A tyrosine touched by two of the binder's helices at once is the landmark of this site, a largely helical surface on a SpoOB alpha-helical domain-containing protein from Bacillales. The binder is an 83-residue, three-helix minibinder. Every structure and outcome here is a computer prediction from a model, and none is a measurement.

Target sequence: MTVSKLTVSEALRFANHDYLNQLHLIQMNLDLGRVDEAKKVIFDQSEHCKMLSNINRLQLTETVEWLHTLSWRYPALQLSMTSNVNAPIQSKYDEAIVQYLENTIIHVYDKLDPYEEHQLLLNIETYEEKWNISFHLKGKWEQSPFSIEQNIFNVETYEQTNTSWKYVLHI

Starting binder: NSSSSEEGMTDEERRRAIIAALRSNSELMQGVIDLIKDPNPPNAAQIRRRLKAWIAENSGDAADLSDEELEAILEQLRDVVRQ

Modelled complex:
Amino acid sequence: MTVSKLTVSEALRFANHDYLNQLHLIQMNLDLGRVDEAKKVIFDQSEHCKMLSNINRLQLTETVEWLHTLSWRYPALQLSMTSNVNAPIQSKYDEAIVQYLENTIIHVYDKLDPYEEHQLLLNIETYEEKWNISFHLKGKWEQSPFSIEQNIFNVETYEQTNTSWKYVLHI
Amino acid sequence: NSSSSEEGMTDEERRRAIIAALRSNSELMQGVIDLIKDPNPPNAAQIRRRLKAWIAENSGDAADLSDEELEAILEQLRDVVRQ
Repeated sequence: MTVSKLTVSEALRFANHDYLNQLHLIQMNLDLGRVDEAKKVIFDQSEHCKMLSNINRLQLTETVEWLHTLSWRYPALQLSMTSNVNAPIQSKYDEAIVQYLENTIIHVYDKLDPYEEHQLLLNIETYEEKWNISFHLKGKWEQSPFSIEQNIFNVETYEQTNTSWKYVLHI
Repeated sequence: NSSSSEEGMTDEERRRAIIAALRSNSELMQGVIDLIKDPNPPNAAQIRRRLKAWIAENSGDAADLSDEELEAILEQLRDVVRQ
């Protein structure tokens, strides 16, 4: 699968279609008498909007754009993203963060088992001068050796198997 | 700076424009959620104006969802949330 850079117009079109899909899902659940499911969709959308606003506080142009557009650039991954951003990250980390995250995904994306669901869980936390980005990919793929030469931040890898890849980028 | 071909944004300009556009879009969506919870939130008139503009701009993309259907959905959701 080829990953392409998005134009402003393409990004807005994806965002608007996602919103319309959520409204359709709400309507469908109400039509089927599933009131609690409809309420959950509304709640989840509200939390999603708050999370996206929180991520903008990173003040990292490349990382923020990458995070906002991630699910559209890698549609085989079901993205679940959470954040607790209380301070910006210094701009010196911006490019390296994106390169690490992107290269991890590219390493396995063309090798994902098409009959499995693939979840990507991301958590972004900052305060003061410290930050922590947690990455956990779950599914099934062909695993191979992976390394990136960099000394800008710390990387702790907890799992790297054919079904789970979990690491944390931090200072 | 743009090249002599005139069309291109730099990558940095593109990223900033995407972030700004998505922020504005997310603020609209939060405003819609606020309207679902309370028909008269602060800035209700602004939210409704932006929603009307958004529907008009996107009506072709949402051919199965008319303005009237959207307003009916919002009212129905409001009733549900207030339970």

That tyrosine is the target's Tyr19, which meets Met29 from the binder's first helix and Trp54 from its second. The first helix supplies most of the interface, running from charged contacts with the target's Lys5, Glu62 and Glu65, past His68 and Trp72, to Gln45 and Ser46. The third helix lies against a nonpolar patch around the target's Leu30 and Ile42. All mutations are in the binder, and each design is compared with the working design, the best so far, which at first is the starting sequence.

The first design carries L77V, and predicted binding is essentially unchanged. Leu77, in the third helix, rests against the target's Ile26, Leu30 and Ile42, and valine reaches the same residues. This patch appears to accept a smaller nonpolar side chain without rewarding it. Leucine stays.

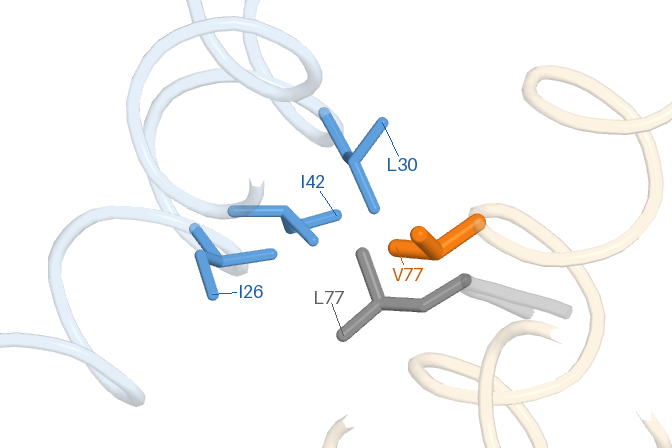
L77V beside the target's Ile26, Leu30 and Ile42, with the old side chain gray, the new one orange and target residues blue. The close-ups each come from a single predicted structure, whose polar contacts are dashed; the discussion ignores those that don't recur across predictions.

With R23Q, the binder is about as likely to bind as before, by the model. Arg23, in the first helix, only grazes the target's Asn56, whereas glutamine hydrogen-bonds to both Ser53 and Asn56. Elsewhere, the binder's Val80 picks up the target's Leu30 while Leu77 lets go of Ile42. The new hydrogen bonds may do little more than replace bonds to water, and the mutation is not kept.

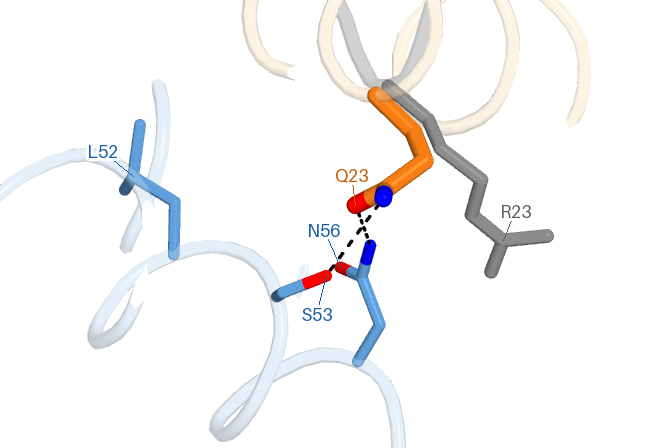
R23Q with the target's Leu52, Ser53 and Asn56.

At the same position, R23P is predicted to weaken binding severely. Arginine has little contact to lose, yet the proline variant cannot be placed on the target with confidence. The likely cause is the backbone: proline lacks the amide hydrogen that a helix needs, and it could kink the helix that carries most of the interface.

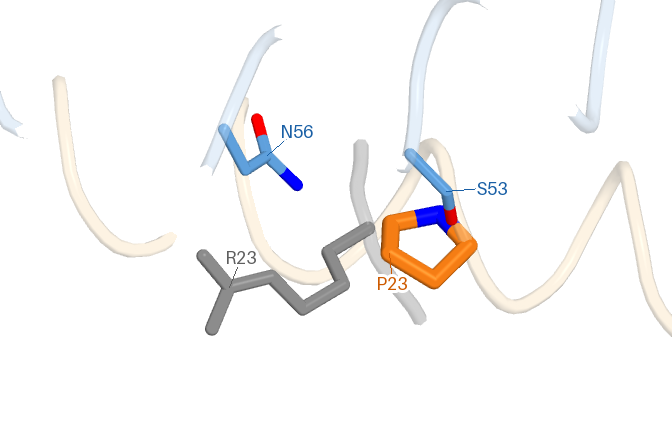
R23P near the target's Ser53 and Asn56.

I33N is expected to reduce affinity greatly. Ile33, further along the first helix, lies against the target's Gln45 and Ser46, and with asparagine the model finds no reliable arrangement of the complex. Although these target residues are polar, they seem to offer a surface for close packing. A short amide probably covers it less well, and asparagine is also a poorer helix former.

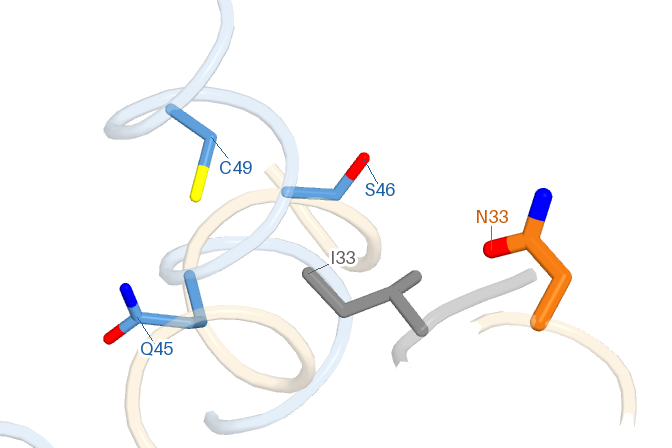
I33N, laid onto the working design's pose, with the target's Gln45, Ser46 and Cys49.

The next design pairs E12A with K37Q, and predicted binding stays about level. Alanine gives up Glu12's hydrogen bond and packing with the target's Thr61, while Gln37 touches Ile42 where lysine had no lasting partner. The binder's Glu6 and Met29 gain contacts with the target's Thr7 and Leu23. Against that, Arg15 loses its salt bridge to the target's Glu62, and Ile73 and Leu77 leave Gln27 and Leu30. Gains and losses may cancel, but the two mutations cannot be judged separately. Neither is carried forward.

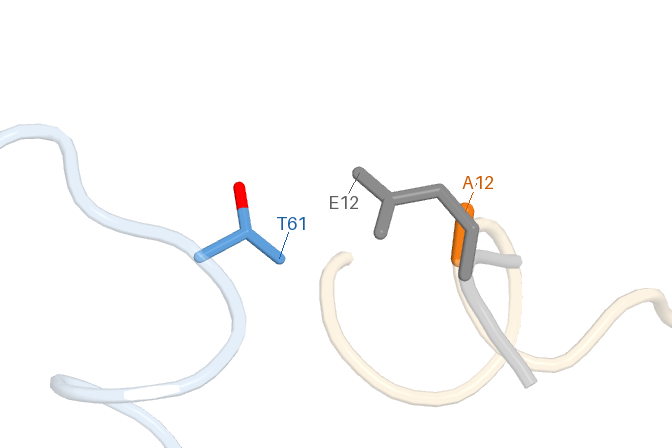
E12A next to the target's Thr61.

M29V makes no real difference to predicted binding. Met29, in the first helix, leans on the target's Tyr19, and valine keeps that contact while adding Gln45 and Cys49. Touching more residues evidently need not make a better interface, perhaps because a small side chain covers little of each. Methionine remains.

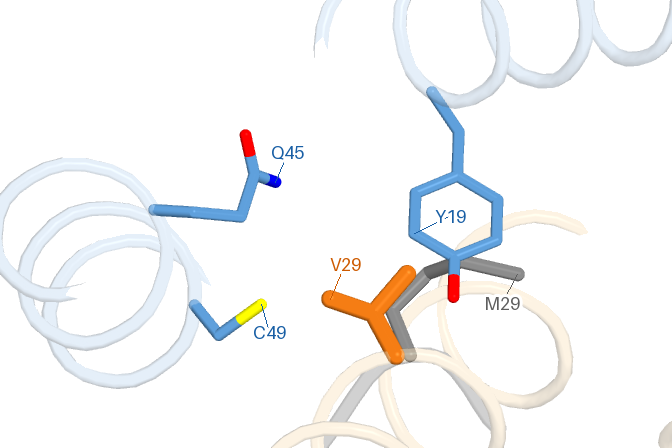
M29V among the target's Tyr19, Gln45 and Cys49.

R23G leaves the expected affinity roughly where it was. The faint contact with the target's Asn56 disappears, and the third helix loosens, with Leu77 leaving the target's Leu30 and Ile42 and Val80 leaving Lys39. Since arginine, glutamine and glycine fare alike, the side chain at 23 seems to matter little, which supports a backbone explanation for proline. The working design is still the starting sequence.

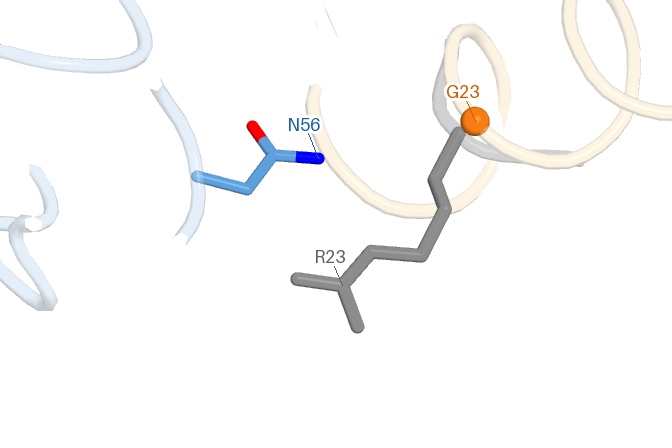
R23G beside the target's Asn56.

The design with D61Y is much less likely to bind, by the model. Asp61 sits in the loop after the second helix and only brushes the target's His17, and the tyrosine variant has no dependable docked position. The contacts do not explain so large an effect. Aspartate may help shape the loop, or the ring may be too bulky for the space.

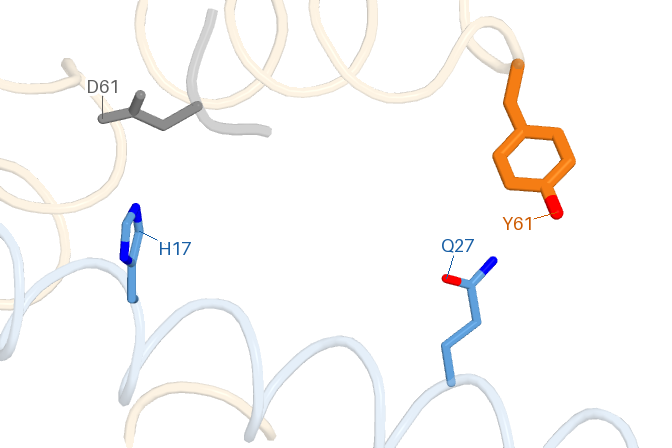
D61Y, laid onto the working design's pose, with the target's His17 and Gln27.

Together, R14I and S26D are predicted to diminish binding sharply. Both lie in the first helix. Arg14 forms a salt bridge with the target's Glu65, hydrogen-bonds to the backbone of Leu6 and lies against Lys5 despite their like charges, while Ser26 scarcely reaches Cys49. The model cannot settle on a complex for the variant. Isoleucine can make neither of arginine's polar bonds, and aspartate may bring an unpaired charge to the interface, so either mutation could be responsible.

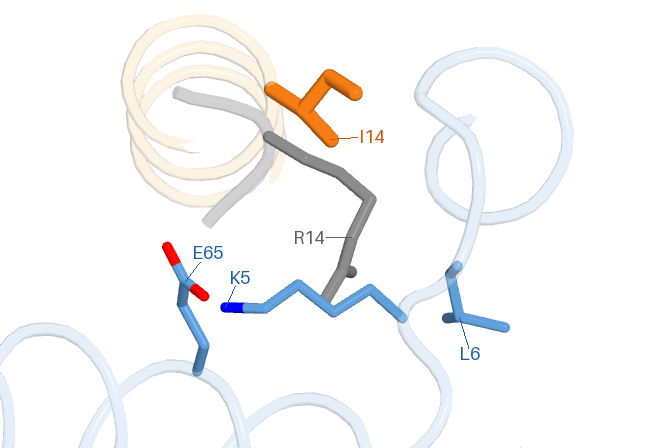
R14I with the target's Lys5, Leu6 and Glu65.

Another first-helix pair, R15T with L22H, leaves predicted binding heavily reduced. In the working design, Arg15 stretches along the target's Thr61, Glu62 and Glu65 and forms a salt bridge with Glu62, while Leu22 nestles against His68 and Trp72. No trustworthy pose survives the change. Threonine is short and uncharged, and histidine puts a polar ring in place of a nonpolar side chain. Both are plausible costs, and this design does not tell them apart.

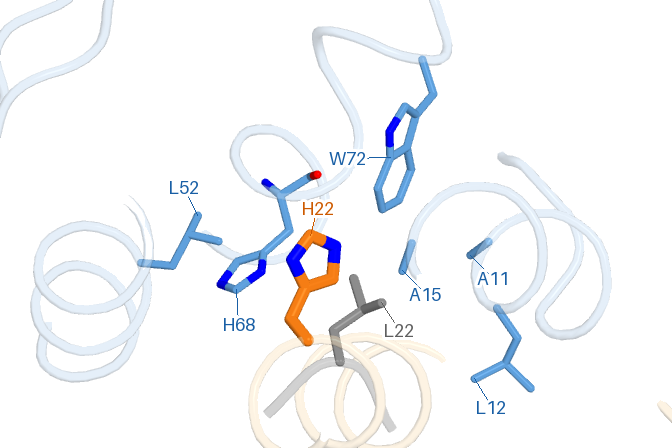
L22H amid the target's Ala11, Leu12, Ala15, Leu52, His68 and Trp72.

On its own, L22F is expected to cause a large drop in affinity. Phenylalanine is nonpolar and might seem a natural partner for the target's His68 and Trp72, but leucine's packing there gives way to an uncertain pose. The space probably fits a branched aliphatic side chain better than a rigid ring. That reading would also fit the histidine design, though its second mutation leaves the matter open.

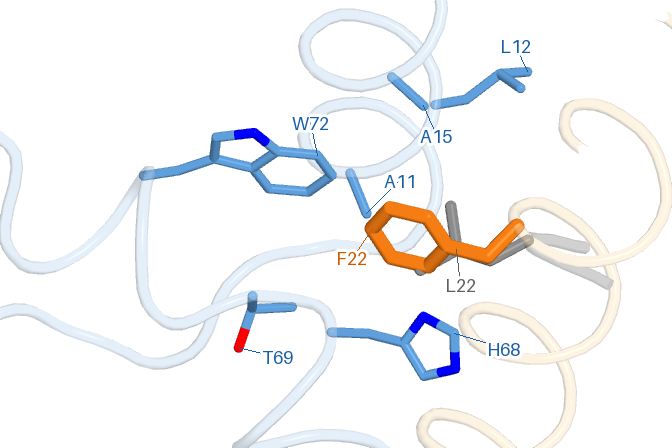
L22F amid the target's Ala11, Leu12, Ala15, His68, Thr69 and Trp72.

Combining I19Y with M29F makes the binder far less likely to bind, by the model. Ile19, in the first helix, fits against the target's Thr61, Val64 and Glu65, and Met29 against Tyr19. With aromatic rings at both positions, the binder has no convincing placement. Crowding that holds the helix off the target is a reasonable guess, but it cannot be pinned on one ring.

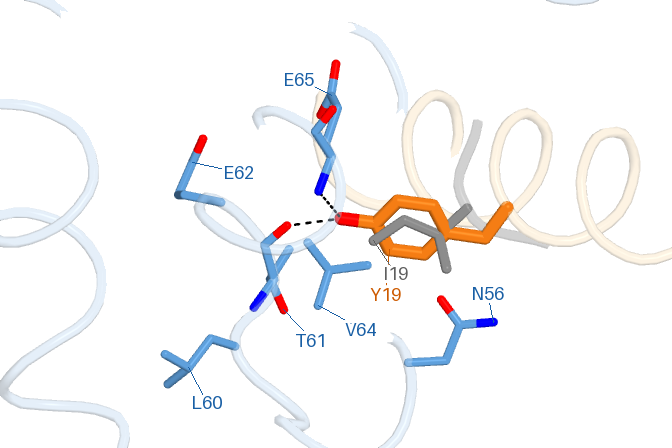
I19Y with the target's Asn56, Leu60, Thr61, Glu62, Val64 and Glu65.

K37F is predicted to strengthen binding. Lys37, at the far end of the first helix, has no stable contact with the target, whereas phenylalanine settles against Phe43. The binder's Asp11 also gains packing with the target's Lys5, and Leu77 loses Leu30. Pairing two aromatic rings probably buries nonpolar surface that lysine left unused. Glutamine, in the earlier double mutant, touched Ile42 instead and brought no net gain. The K37F variant becomes the working design.

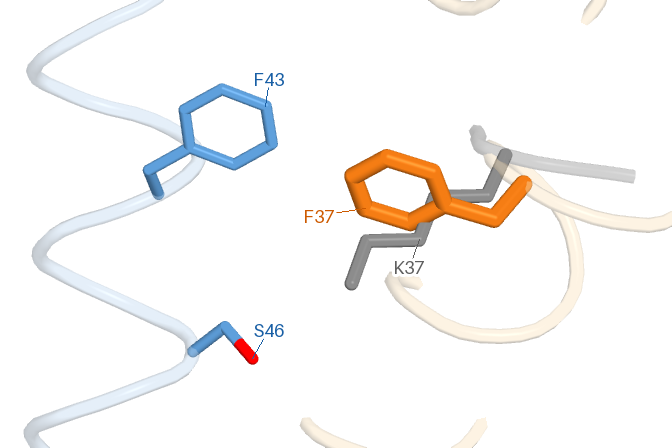
K37F with the target's Phe43 and Ser46.

Adding I19V has little effect on predicted binding. Valine holds on to the target's Val64 and Glu65 but no longer reaches Thr61. Nearby, the binder's Glu12 also loses Thr61 and Asp11 loses its packing with Lys5, while Ile18 gains Leu6. A slightly smaller branched residue seems adequate here, and the Thr61 contacts look dispensable. Isoleucine is retained.

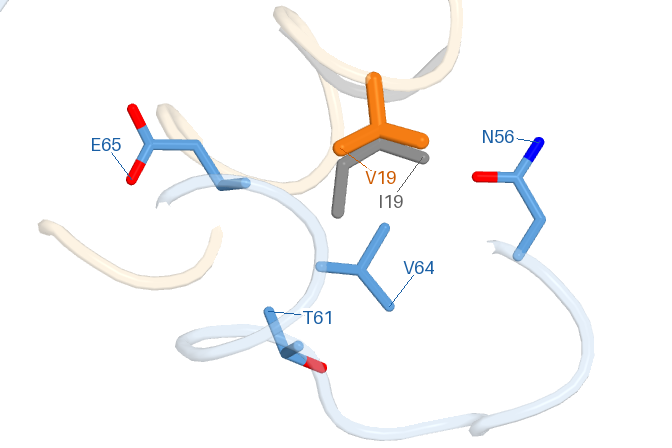
I19V near the target's Asn56, Thr61, Val64 and Glu65.

N25L and S59V, made together on the K37F background, are expected to enhance affinity. Asn25, in the first helix, hydrogen-bonds to the target's Asn16 and touches Tyr19. Leucine gives up the hydrogen bond and packs against Ala15 and Tyr19. In the loop after the second helix, Ser59 has no regular partner, while valine meets the target's Leu20. The binder's Asp11 loses its packing with Lys5. Wider nonpolar coverage around the tyrosine probably outweighs the lost bond, especially as the binder's Trp54 and Asn58 still hydrogen-bond to Asn16. The gain belongs to the pair, and both mutations are kept.

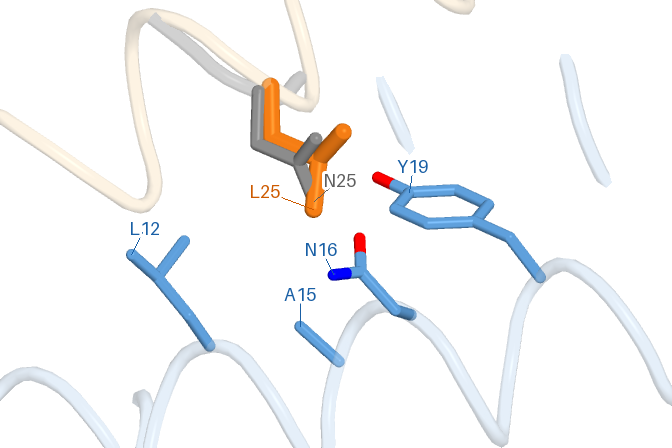
N25L with the target's Leu12, Ala15, Asn16 and Tyr19.

The best design overall therefore carries N25L, K37F and S59V. By the model, it is far more likely to bind than the starting design, and its interface is predicted with confidence.

Final binder: NSSSSEEGMTDEERRRAIIAALRSLSELMQGVIDLIFDPNPPNAAQIRRRLKAWIAENVGDAADLSDEELEAILEQLRDVVRQ

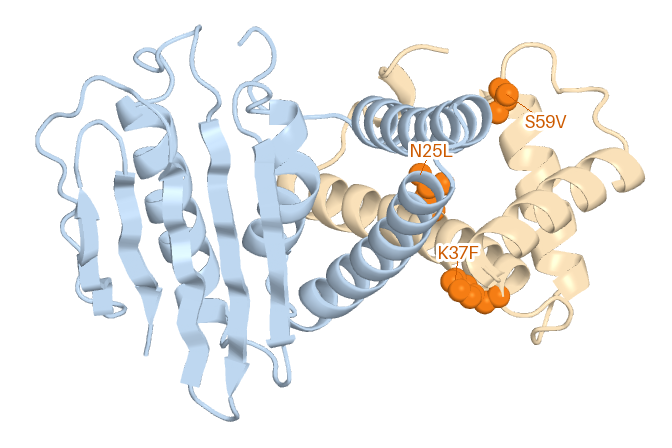
The whole final complex, with the target pale blue, the binder pale orange and the side chains that differ from the start as orange spheres.

For this target, the predictions favor an unbroken first helix with fitted nonpolar side chains along its contact face. On the binder, that means leucine at 22 against the target's His68 and Trp72, isoleucine at 33 against Gln45 and Ser46, isoleucine or valine at 19, and methionine or valine at 29. They also favor covering spare nonpolar surface, with Phe37 on the target's Phe43 and, as a pair, Leu25 and Val59 on Ala15, Tyr19 and Leu20. The binder's Arg14 and Arg15 are worth keeping opposite Glu65 and Glu62, though neither is tested alone. Its Trp54 and Asn58 hold the target's Asn16 and are never varied, while position 77 takes leucine or valine.

The predictions argue against proline at 23, asparagine at 33, phenylalanine at 22 and tyrosine at 61, and against the pairs R14I with S26D, R15T with L22H, and I19Y with M29F. Extra hydrogen bonds from position 23 bring no predicted benefit. In the model, the gains come from adding nonpolar contact where a polar side chain was doing little or could be spared, while leaving the snug positions at their present size or slightly smaller.